Designing a nanobody against the Spo0A C-terminal domain

A phenylalanine, set between two glutamates on a helix, is the most distinctive residue of this site on a bacterial sporulation initiation factor Spo0A C-terminal domain-containing protein. Every structure and binding outcome described here is computed, not measured.

Target sequence: MNTEQLLRSLSATGNLKGFRYAVHMIELAEQDPTAVTKVTKYLYPETARHFNVSPSVVERNLRTVIHICWSRGNREFFDEVAGTRLTYQPTNGMFLDMAAAFLRRREA

Starting nanobody: DVQLQASGGGSVQAGGSLRLSCVASQNISSLNSMGWYRQVPGSQRERVALIVDVYIRYAGSVEGRFTISRDNAKNSIYLQMNNLKPEDSAVYYCRANLGGDYWGQGTQVTVSS

Structure prediction before any mutation:
């Protein structure tokens, strides 16, 4: 399962503005697990530079993608990706971390 | 209103095999989360297998013996159960997320020593 398949299985669609931002940041976090400790200082600015938008646009549109995954979502699979039962919608950083960790587990 | 119809249970001796089927009353896709659960009287249901797209997860107690599969053309999932043990005896339920969360009525599996 790749990053795009993961997001679609969580009910995100490719027409969401933040879909490609989420893909980019999850792939960066998959390659470098410390990236999720530097969300504001690294992931948002790097993604903003890559897509020629502002960091606030990246943050806002990622939050929208996560909300859609949470509210439309396949909650059983969302909990499976998180590795635990979630009681609240994850923060941007938490979501990026759990998605990247899940994909690393699938590659091994 | 979605219905899930589970079948294929029965009695078998230890070491035997059974194949469970679950048919949905509407179309399924690879993005739908589906799975098998089992319950022994007096215990809570436990998940036996989960399938979402290419992702498959088994309970540790059945890994290597059970195989979940999906056939979207038949609106069905299956559970192939090999090398059955008496502790596998339970009512088996299919579960599907098809725009809502749905359960089948269950099918009894009984494994004799």
């Amino acid at each position: 399962m790749n990053t795009e398949q993961l997001l679609r299985s969580l009910s995100a669609t490719g027409n969401l503005k933040g879909f490609r931002y989420a893909v980019h940041m999850i792939e960066l976090a998959e390659q470098d697990p410390t990236a999720v400790t530097k969300v504001t200082k690294y992931l948002y600015p790097e993604t903003a530079r890559h897509f020629n938008v502002s960091p606030s646009v990246v943050e806002r549109n990622l939050r929208t993608v996560i909300h859609i995954c949470w509210s439309r979502g396949n909650r059983e699979f969302f909990d499976e990706v998180a590795g635990t039962r979630l009681t609240y919608q994850p923060t941007n950083g938490m979501f990026l971390d759990m998605a990247a960790a899940f994909l690393r587990r699938r590659e091994a | 209103d979605v219905q899930l119809q589970a079948s294929g249970g029965g009695s078998v001796q230890a070491g035997g095999s059974l194949r469970l089927s679950c048919v949905a009353s509407q179309n399924i896709s690879s993005l739908n989360s589906m799975g098998w659960y089992r319950q022994v009287p007096g215990s809570q249901r436990e998940r036996v297998a989960l399938i979402v797209d290419v992702y498959i997860r088994y309970a540790g107690s059945v890994e290597g013996r059970f195989t979940i599969s999906r056939d979207n053309a038949k609106n069905s999932i299956y559970l192939q159960m090999n090398n059955l043990k008496p502790e596998d005896s339970a009512v088996y339920y299919c579960r599907a997320n098809l725009g809502g969360d749905y359960w089948g009525q269950g099918t009894q599996v009984t494994v004799s020593s």

Residues are numbered sequentially along each chain, without an antibody numbering scheme. The phenylalanine is target Phe77, and the glutamates are Glu76 and Glu80. Each mutant is compared with the parent sequence, the best design so far, which stays in place unless a mutant is said to replace it. Mutations are always in the binder.

1. Problem: Binder Val52, in CDR2, rests against target Phe77. What does Val52Ile do? Solution: The mutant is predicted to bind much worse, and it yields no reliable model of the complex. Isoleucine is just one methylene larger, so the space beside the target's ring is probably tight.

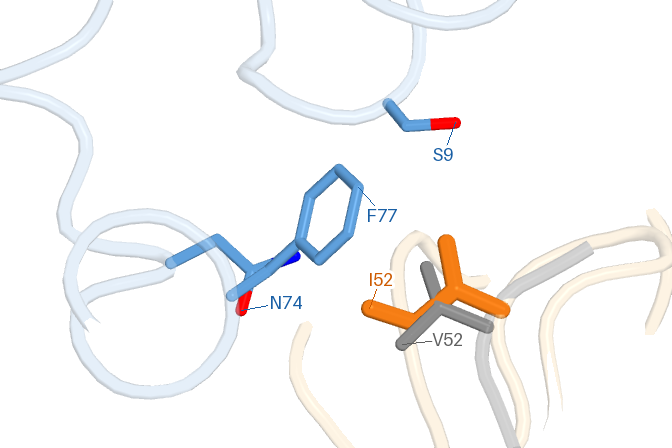
Val52Ile near target Ser9, Asn74 and Phe77, with the old side chain in gray, the new one in orange and target residues in blue. Throughout, dashed lines are the polar contacts of just the one model drawn; a bond that most other predictions lack is treated as absent in the text.

2. Problem: Binder Tyr55, also in CDR2, lies against target Phe77, Glu80, Phe102 and Arg106, and hydrogen-bonds to Glu80. How does Tyr55Leu fare? Solution: Predicted binding is sharply reduced, with no dependable placement on the target. Leucine is hydrophobic but lacks both the flat ring and the hydroxyl, and either loss could matter.

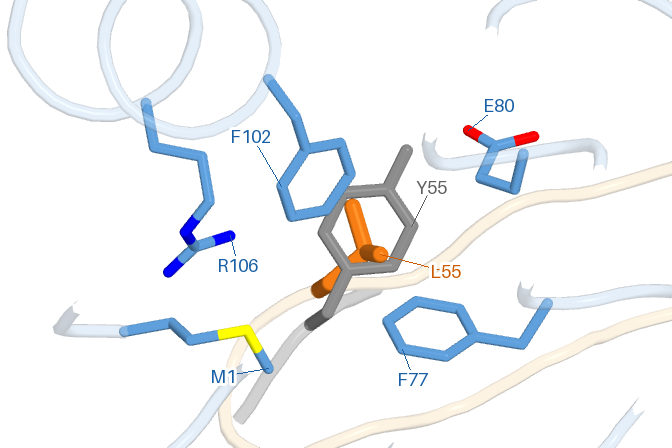
Tyr55Leu with target Phe77, Glu80, Phe102 and Arg106.

3. Problem: Binder Val54, in CDR2, touches target Met1. What follows from Val54Ser? Solution: Predicted binding is essentially unchanged, and the parent sequence stays. Serine only grazes Met1, which suggests that valine's hydrophobic contact there contributes little.

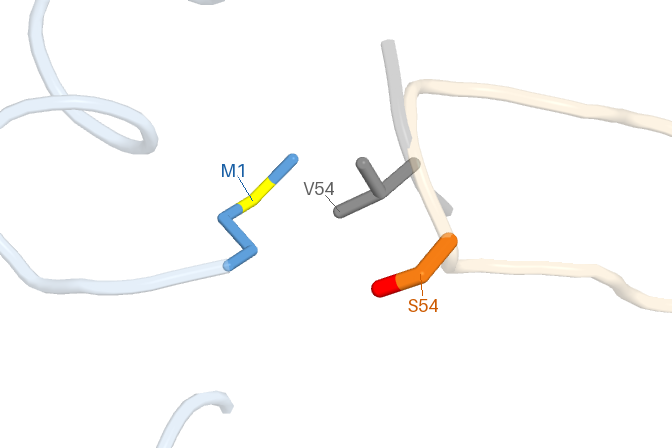
Val54Ser beside target Met1.

4. Problem: Binder Asn97, in CDR3, brushes the target loop residues Gly73 and Asn74. How does Asn97Thr compare? Solution: The calculation disfavors it and gives no trustworthy binding arrangement. The faint original contacts do not explain the loss, although a short, branched side chain may suit this position poorly.

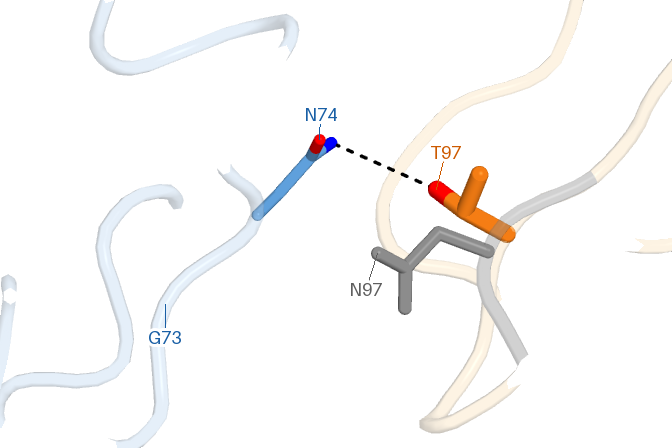
Asn97Thr near target Gly73 and Asn74.

5. Problem: Binder Tyr55 contacts both the target's phenylalanines and its acidic Glu80. What is the effect of Tyr55Lys? Solution: This mutant is predicted to bind far more weakly, and its position on the target is uncertain. Lysine could in principle pair with Glu80, but it would probably put a charge against aromatic rings and near target Arg106.

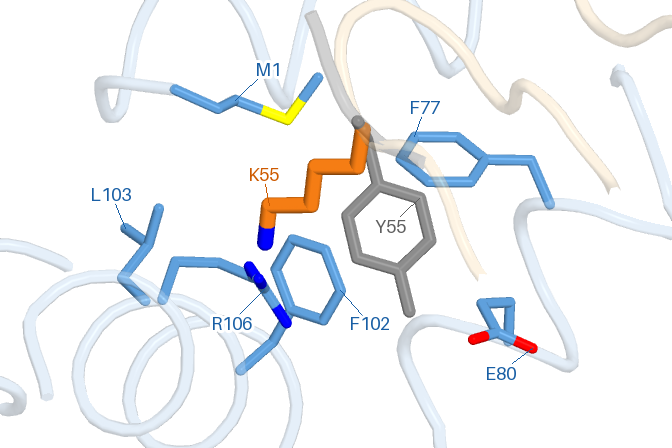
Tyr55Lys overlaid on the parent complex, with target Phe77, Glu80, Phe102 and Arg106.

6. Problem: Tyr55Arg replaces the same binder ring, between target Phe77, Glu80, Phe102 and Arg106, with a side chain ending in a flat, charged group. What happens? Solution: Predicted binding is again greatly reduced, with no credible complex. Flatness apparently is not enough, and the patch seems to need an uncharged aromatic ring.

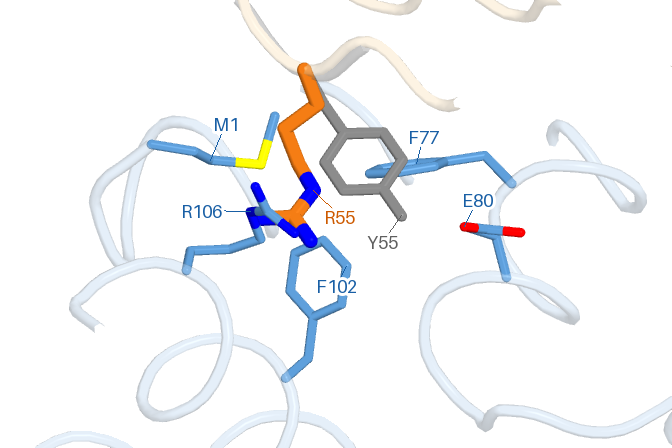
Tyr55Arg overlaid on the parent complex, with target Phe77, Glu80, Phe102 and Arg106.

7. Problem: Binder Leu50, in CDR2, sits against target Glu76 and Glu80, while Tyr55 occupies the aromatic patch. How do Leu50Phe and Tyr55Lys fare together? Solution: The pair is strongly disfavored by the calculation, and no clear binding mode emerges. Tyr55Lys does comparable harm alone, so this shows only that Leu50Phe cannot rescue it.

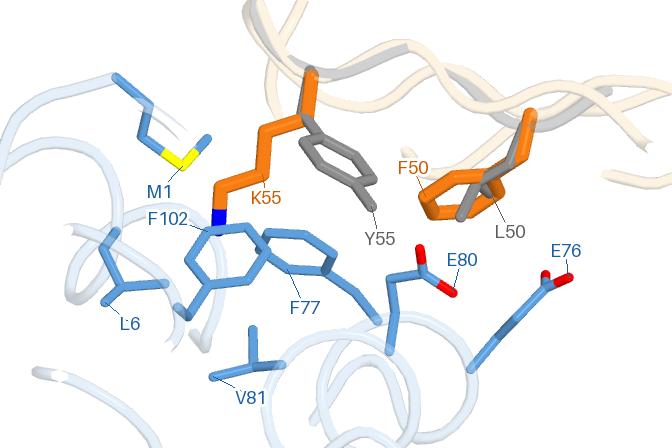
Leu50Phe and Tyr55Lys overlaid on the parent complex, with target Glu76, Phe77, Glu80 and Phe102.

8. Problem: Binder Val54 touches target Met1, and Tyr55 donates a hydrogen bond to target Glu80 from the aromatic patch. What do Val54Asp and Tyr55Phe do together? Solution: The mutant is predicted to bind better and becomes the parent sequence. Asp54 forms a salt bridge and a backbone hydrogen bond with target Arg106, while Phe55 keeps the ring's packing without the bond to Glu80. Binder Leu31 gains contact with target Gln5, and binder Arg57 now lies against Glu80 as Leu50 draws away. The hydroxyl appears dispensable here and the new charge pair plausibly helps, but neither mutation is tested alone.

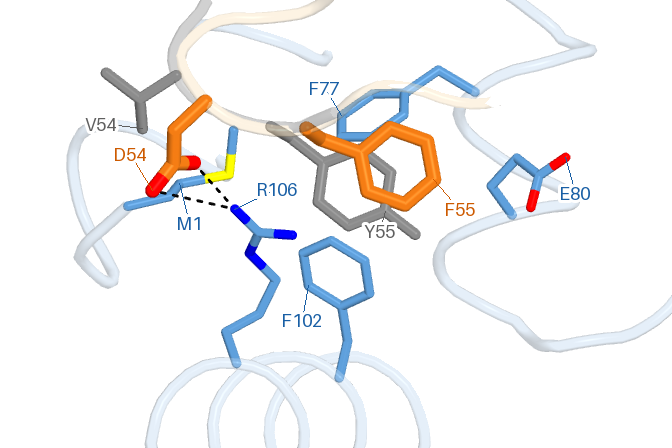
Val54Asp and Tyr55Phe with target Met1, Phe77, Glu80, Phe102 and Arg106.

9. Problem: Binder Phe55 now covers target Phe77, Glu80, Phe102 and Arg106, and Arg95, in CDR3, only skims target Asn74 and Glu76. What comes of Phe55Asp with Arg95Tyr? Solution: Predicted binding is much reduced, and the complex cannot be modelled reliably. Losing the ring and losing a positive charge near Glu76 could each be responsible.

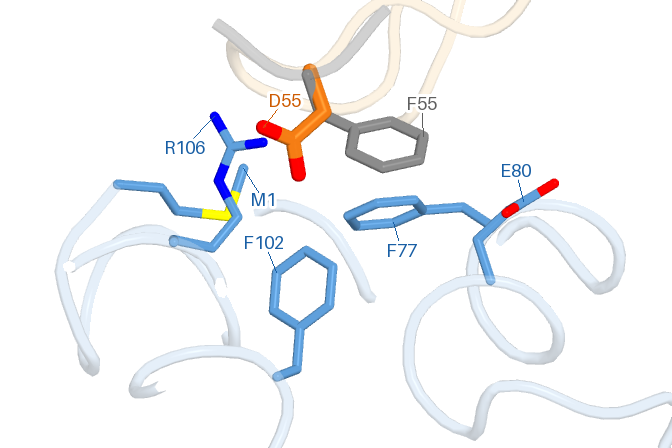
Phe55Asp overlaid on the parent complex, with target Phe77, Glu80, Phe102 and Arg106.

10. Problem: Binder Asp53, in CDR2, lies against target Met1. How does Asp53Val compare? Solution: It is predicted to bind far more tightly and takes over as the parent sequence. Val53 contacts both Met1 and Gln5 of the target, and its neighbor Asp54 now reaches Met1 too. A small hydrophobic side chain probably suits the methionine better than a carboxylate, which is costly to shield from water.

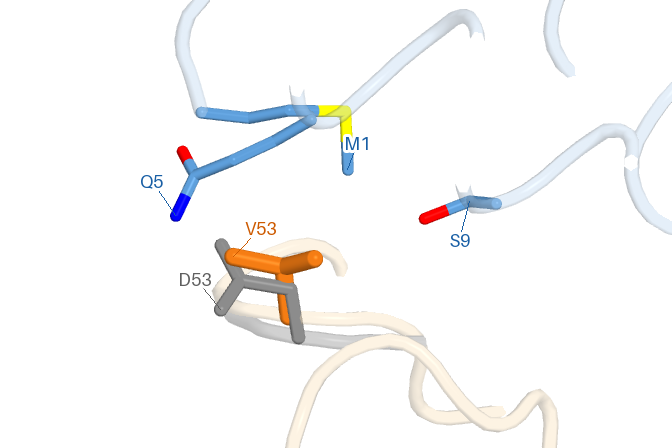
Asp53Val with target Met1, Gln5 and Ser9.

11. Problem: Binder Val52 rests on target Phe77, and Arg95 at this stage hydrogen-bonds to target Asn74. What is the result of Val52Trp with Arg95Gln? Solution: The calculation heavily disfavors the mutant and finds no convincing placement. Tryptophan may well crowd a spot where even isoleucine fares badly, but the loss of arginine could also contribute.

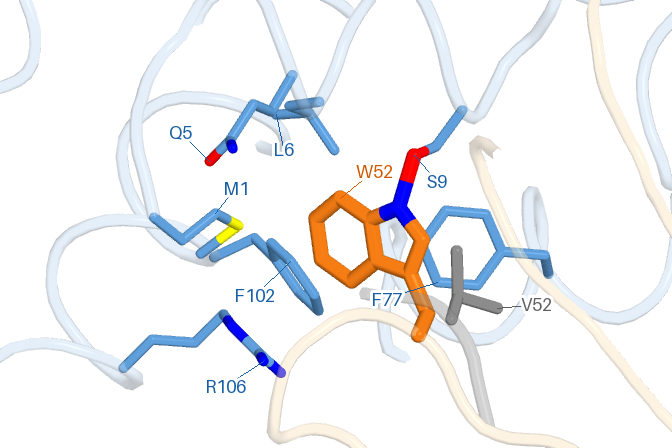
Val52Trp with target Met1, Ser9, Phe77 and Phe102.

12. Problem: Binder Asn97 still makes only glancing contact with target Gly73 and Asn74. What does Asn97Phe do? Solution: Predicted binding is improved, and this mutant is the new parent sequence. Phe97 lies across target Arg72, Gly73 and Asn74, while binder Arg57 loses its packing against Glu80. Glycine leaves the loop's backbone exposed, and a broad ring can probably cover it as asparagine and threonine cannot.

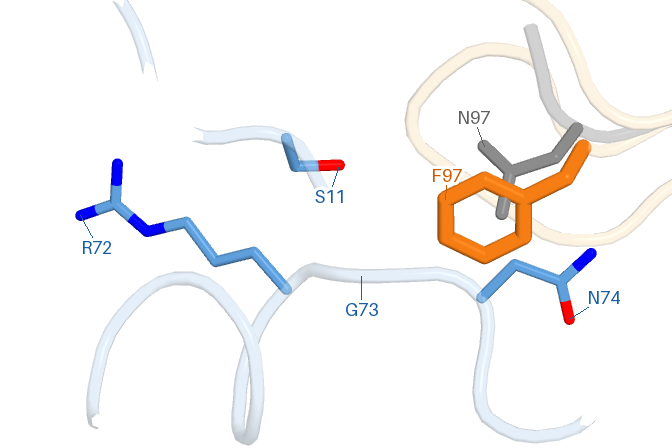
Asn97Phe with target Arg72, Gly73 and Asn74.

13. Problem: Binder Phe55 sits among target Phe77, Glu80, Phe102 and Arg106. What does Phe55Asp do on its own? Solution: The mutant is predicted to bind much worse, with no well-defined complex. Aspartate removes the ring and likely places negative charge near Glu80. This mutation could therefore account for the result of mutant 9, leaving the effect of Arg95Tyr unknown.

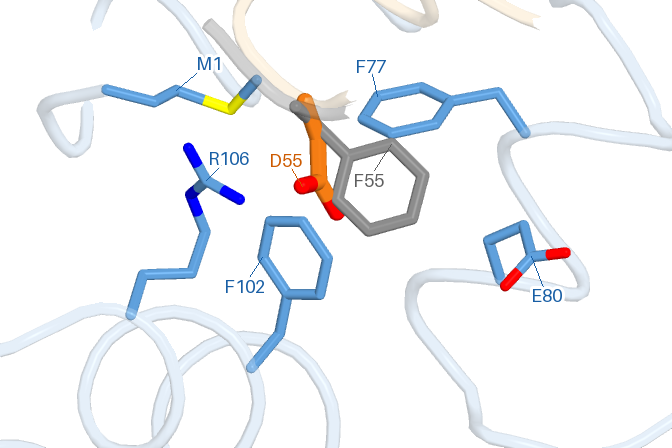
The single mutation Phe55Asp overlaid on the parent complex, with target Phe77, Glu80, Phe102 and Arg106.

14. Problem: Binder Phe97 spans target Arg72, Gly73 and Asn74. How does Phe97Tyr fare? Solution: Predicted binding stays about level, so phenylalanine is kept. Tyr97 hydrogen-bonds to the backbone of Arg72 and Gly73 and still rests on Gly73 and Asn74. The ring seems to supply the benefit, with the new bonds perhaps only replacing bonds to water.

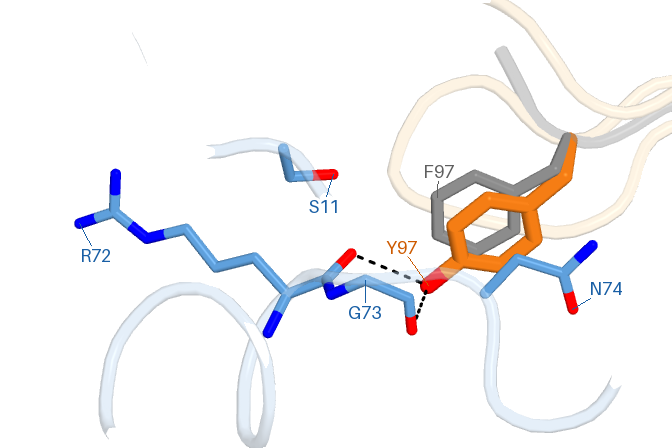
Phe97Tyr with target Arg72, Gly73 and Asn74.

15. Problem: Binder Ser33, in CDR1, touches and hydrogen-bonds to target Asn74. What is the effect of Ser33Pro? Solution: The calculation favors this mutant, which becomes the parent sequence. Pro33 stays against Asn74 without the hydrogen bond. Binder Leu31 gains a backbone hydrogen bond with target Ser9, Val52 reaches Met1, and Arg57 settles back on Glu80, although Phe97 leaves Arg72. Proline restricts the backbone and may hold CDR1 in a shape that fits.

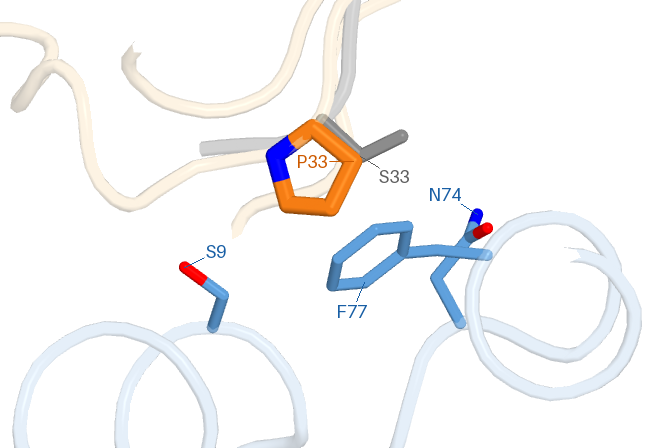
Ser33Pro with target Ser9, Asn74 and Phe77.

16. Problem: Binder Leu31, in CDR1, lies against target Gln5 and Arg8 and has a backbone hydrogen bond with Ser9, while Val52 touches target Met1 and Phe77. What do Leu31Asn and Val52Ile do together? Solution: The mutant is predicted to bind far more weakly. Asn31 keeps Arg8 and Ser9 but loses Gln5, Ile52 loses Met1, and binder Phe55 comes away from Phe77. Isoleucine may be pushing the rings apart, consistent with mutant 1, but the share due to Leu31Asn is unknown.

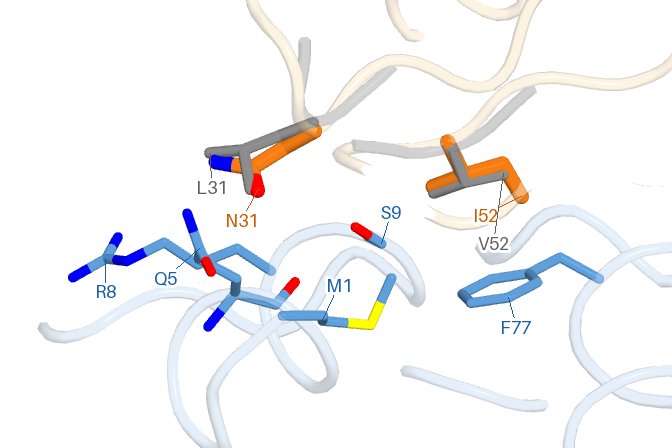
Leu31Asn and Val52Ile with target Met1, Gln5, Arg8, Ser9 and Phe77.

17. Problem: Binder Leu50 now makes only light contact with target Phe77 and Glu80. What follows from Leu50Val? Solution: Predicted binding is greatly reduced. Val50 has no lasting contact with the target, the nanobody shifts position, and binder Leu31 loses its hold on target Gln5, Arg8 and Ser9. Leucine's own contacts hardly explain this, so it may support the surrounding binding surface.

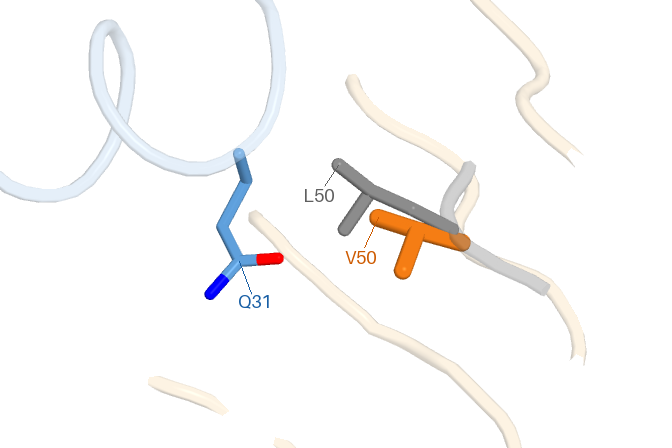
Leu50Val, with the parent binder overlaid on the mutant complex and target Gln31 drawn.

18. Problem: Binder Arg57, in CDR2, lies along target Glu80 and forms a salt bridge with it. How does Arg57Tyr compare? Solution: It is predicted to bind much worse. Tyr57 scarcely reaches Glu80, and binder Arg47, in the framework, now leans on Glu80 and loses its salt bridge with target Glu76. The acidic pair probably needs both arginines, and a neutral ring cannot supply the charge.

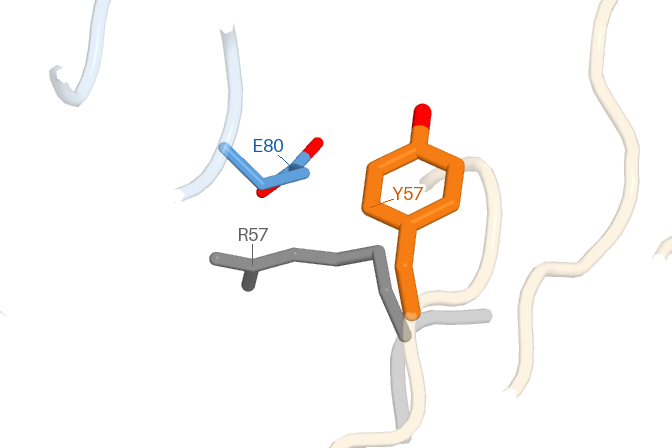
Arg57Tyr beside target Glu80.

19. Problem: Binder Val52 touches target Met1 and Phe77, while Asp54 rests on Met1, hydrogen-bonds to its backbone and forms a salt bridge with target Arg106. What comes of Val52Arg with Asp54Leu? Solution: The pair is strongly disfavored by the calculation, leaving no reliable complex. Arginine brings bulk and charge to an apparently tight hydrophobic spot, and leucine cannot make aspartate's polar bonds. Their separate effects are unresolved.

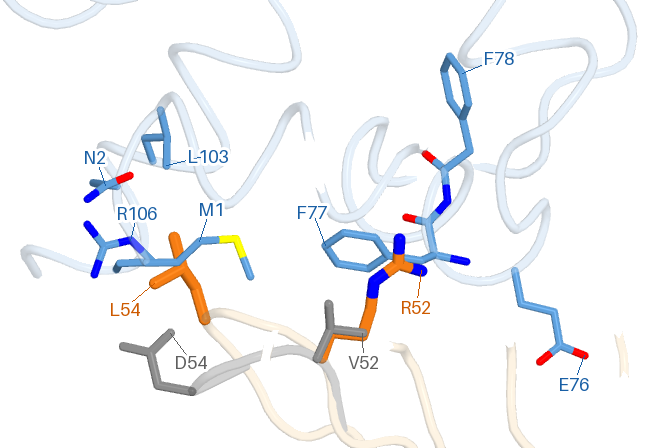
Val52Arg and Asp54Leu overlaid on the parent complex, with target Met1, Phe77 and Arg106.

The best design overall is mutant 15, which carries Ser33Pro, Asp53Val, Val54Asp, Tyr55Phe and Asn97Phe. It is predicted to bind far better than the starting nanobody, and its interface is modelled with confidence.

Final nanobody: DVQLQASGGGSVQAGGSLRLSCVASQNISSLNPMGWYRQVPGSQRERVALIVVDFIRYAGSVEGRFTISRDNAKNSIYLQMNNLKPEDSAVYYCRAFLGGDYWGQGTQVTVSS

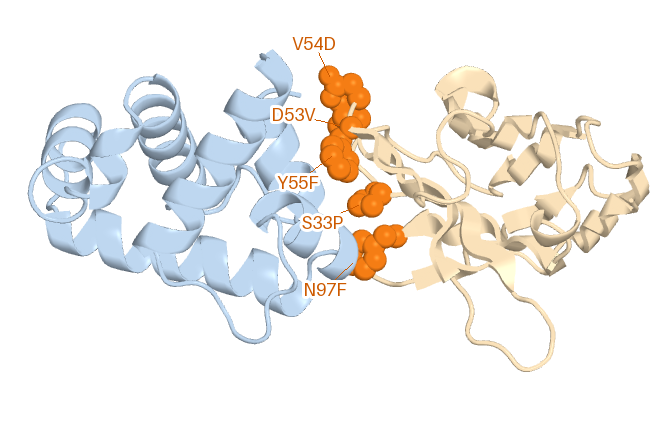
The whole final complex, with the target in pale blue, the binder in pale orange and side chains that differ from the start as orange spheres.

Against this target, the predictions favor a hydrophobic center built from CDR2. Binder position 55 needs an aromatic ring against target Phe77 and Phe102, position 52 a side chain as small as valine beside Phe77, and position 53 a hydrophobic one, such as valine, against Met1 and Gln5.

Around that center, they favor complementary charges. Binder Arg47, Arg57 and Arg95 pair with target Glu76 and Glu80, joined by a hydrogen bond from framework Tyr37, although of these only Arg57 is tested alone. Binder Asp54 pairs with target Arg106, but its individual benefit is unproven. At the edges, the predictions favor phenylalanine or tyrosine at 97 over target Gly73 and Asn74, and proline at 33 beside Asn74, with Leu31 retained against Gln5, Arg8 and Ser9.

The changes to avoid, by the same predictions, are aliphatic or charged residues at 55, extra bulk at 52, threonine at 97, loss of the positive charge at 57, and shortening Leu50 to valine, however slight its direct contact looks.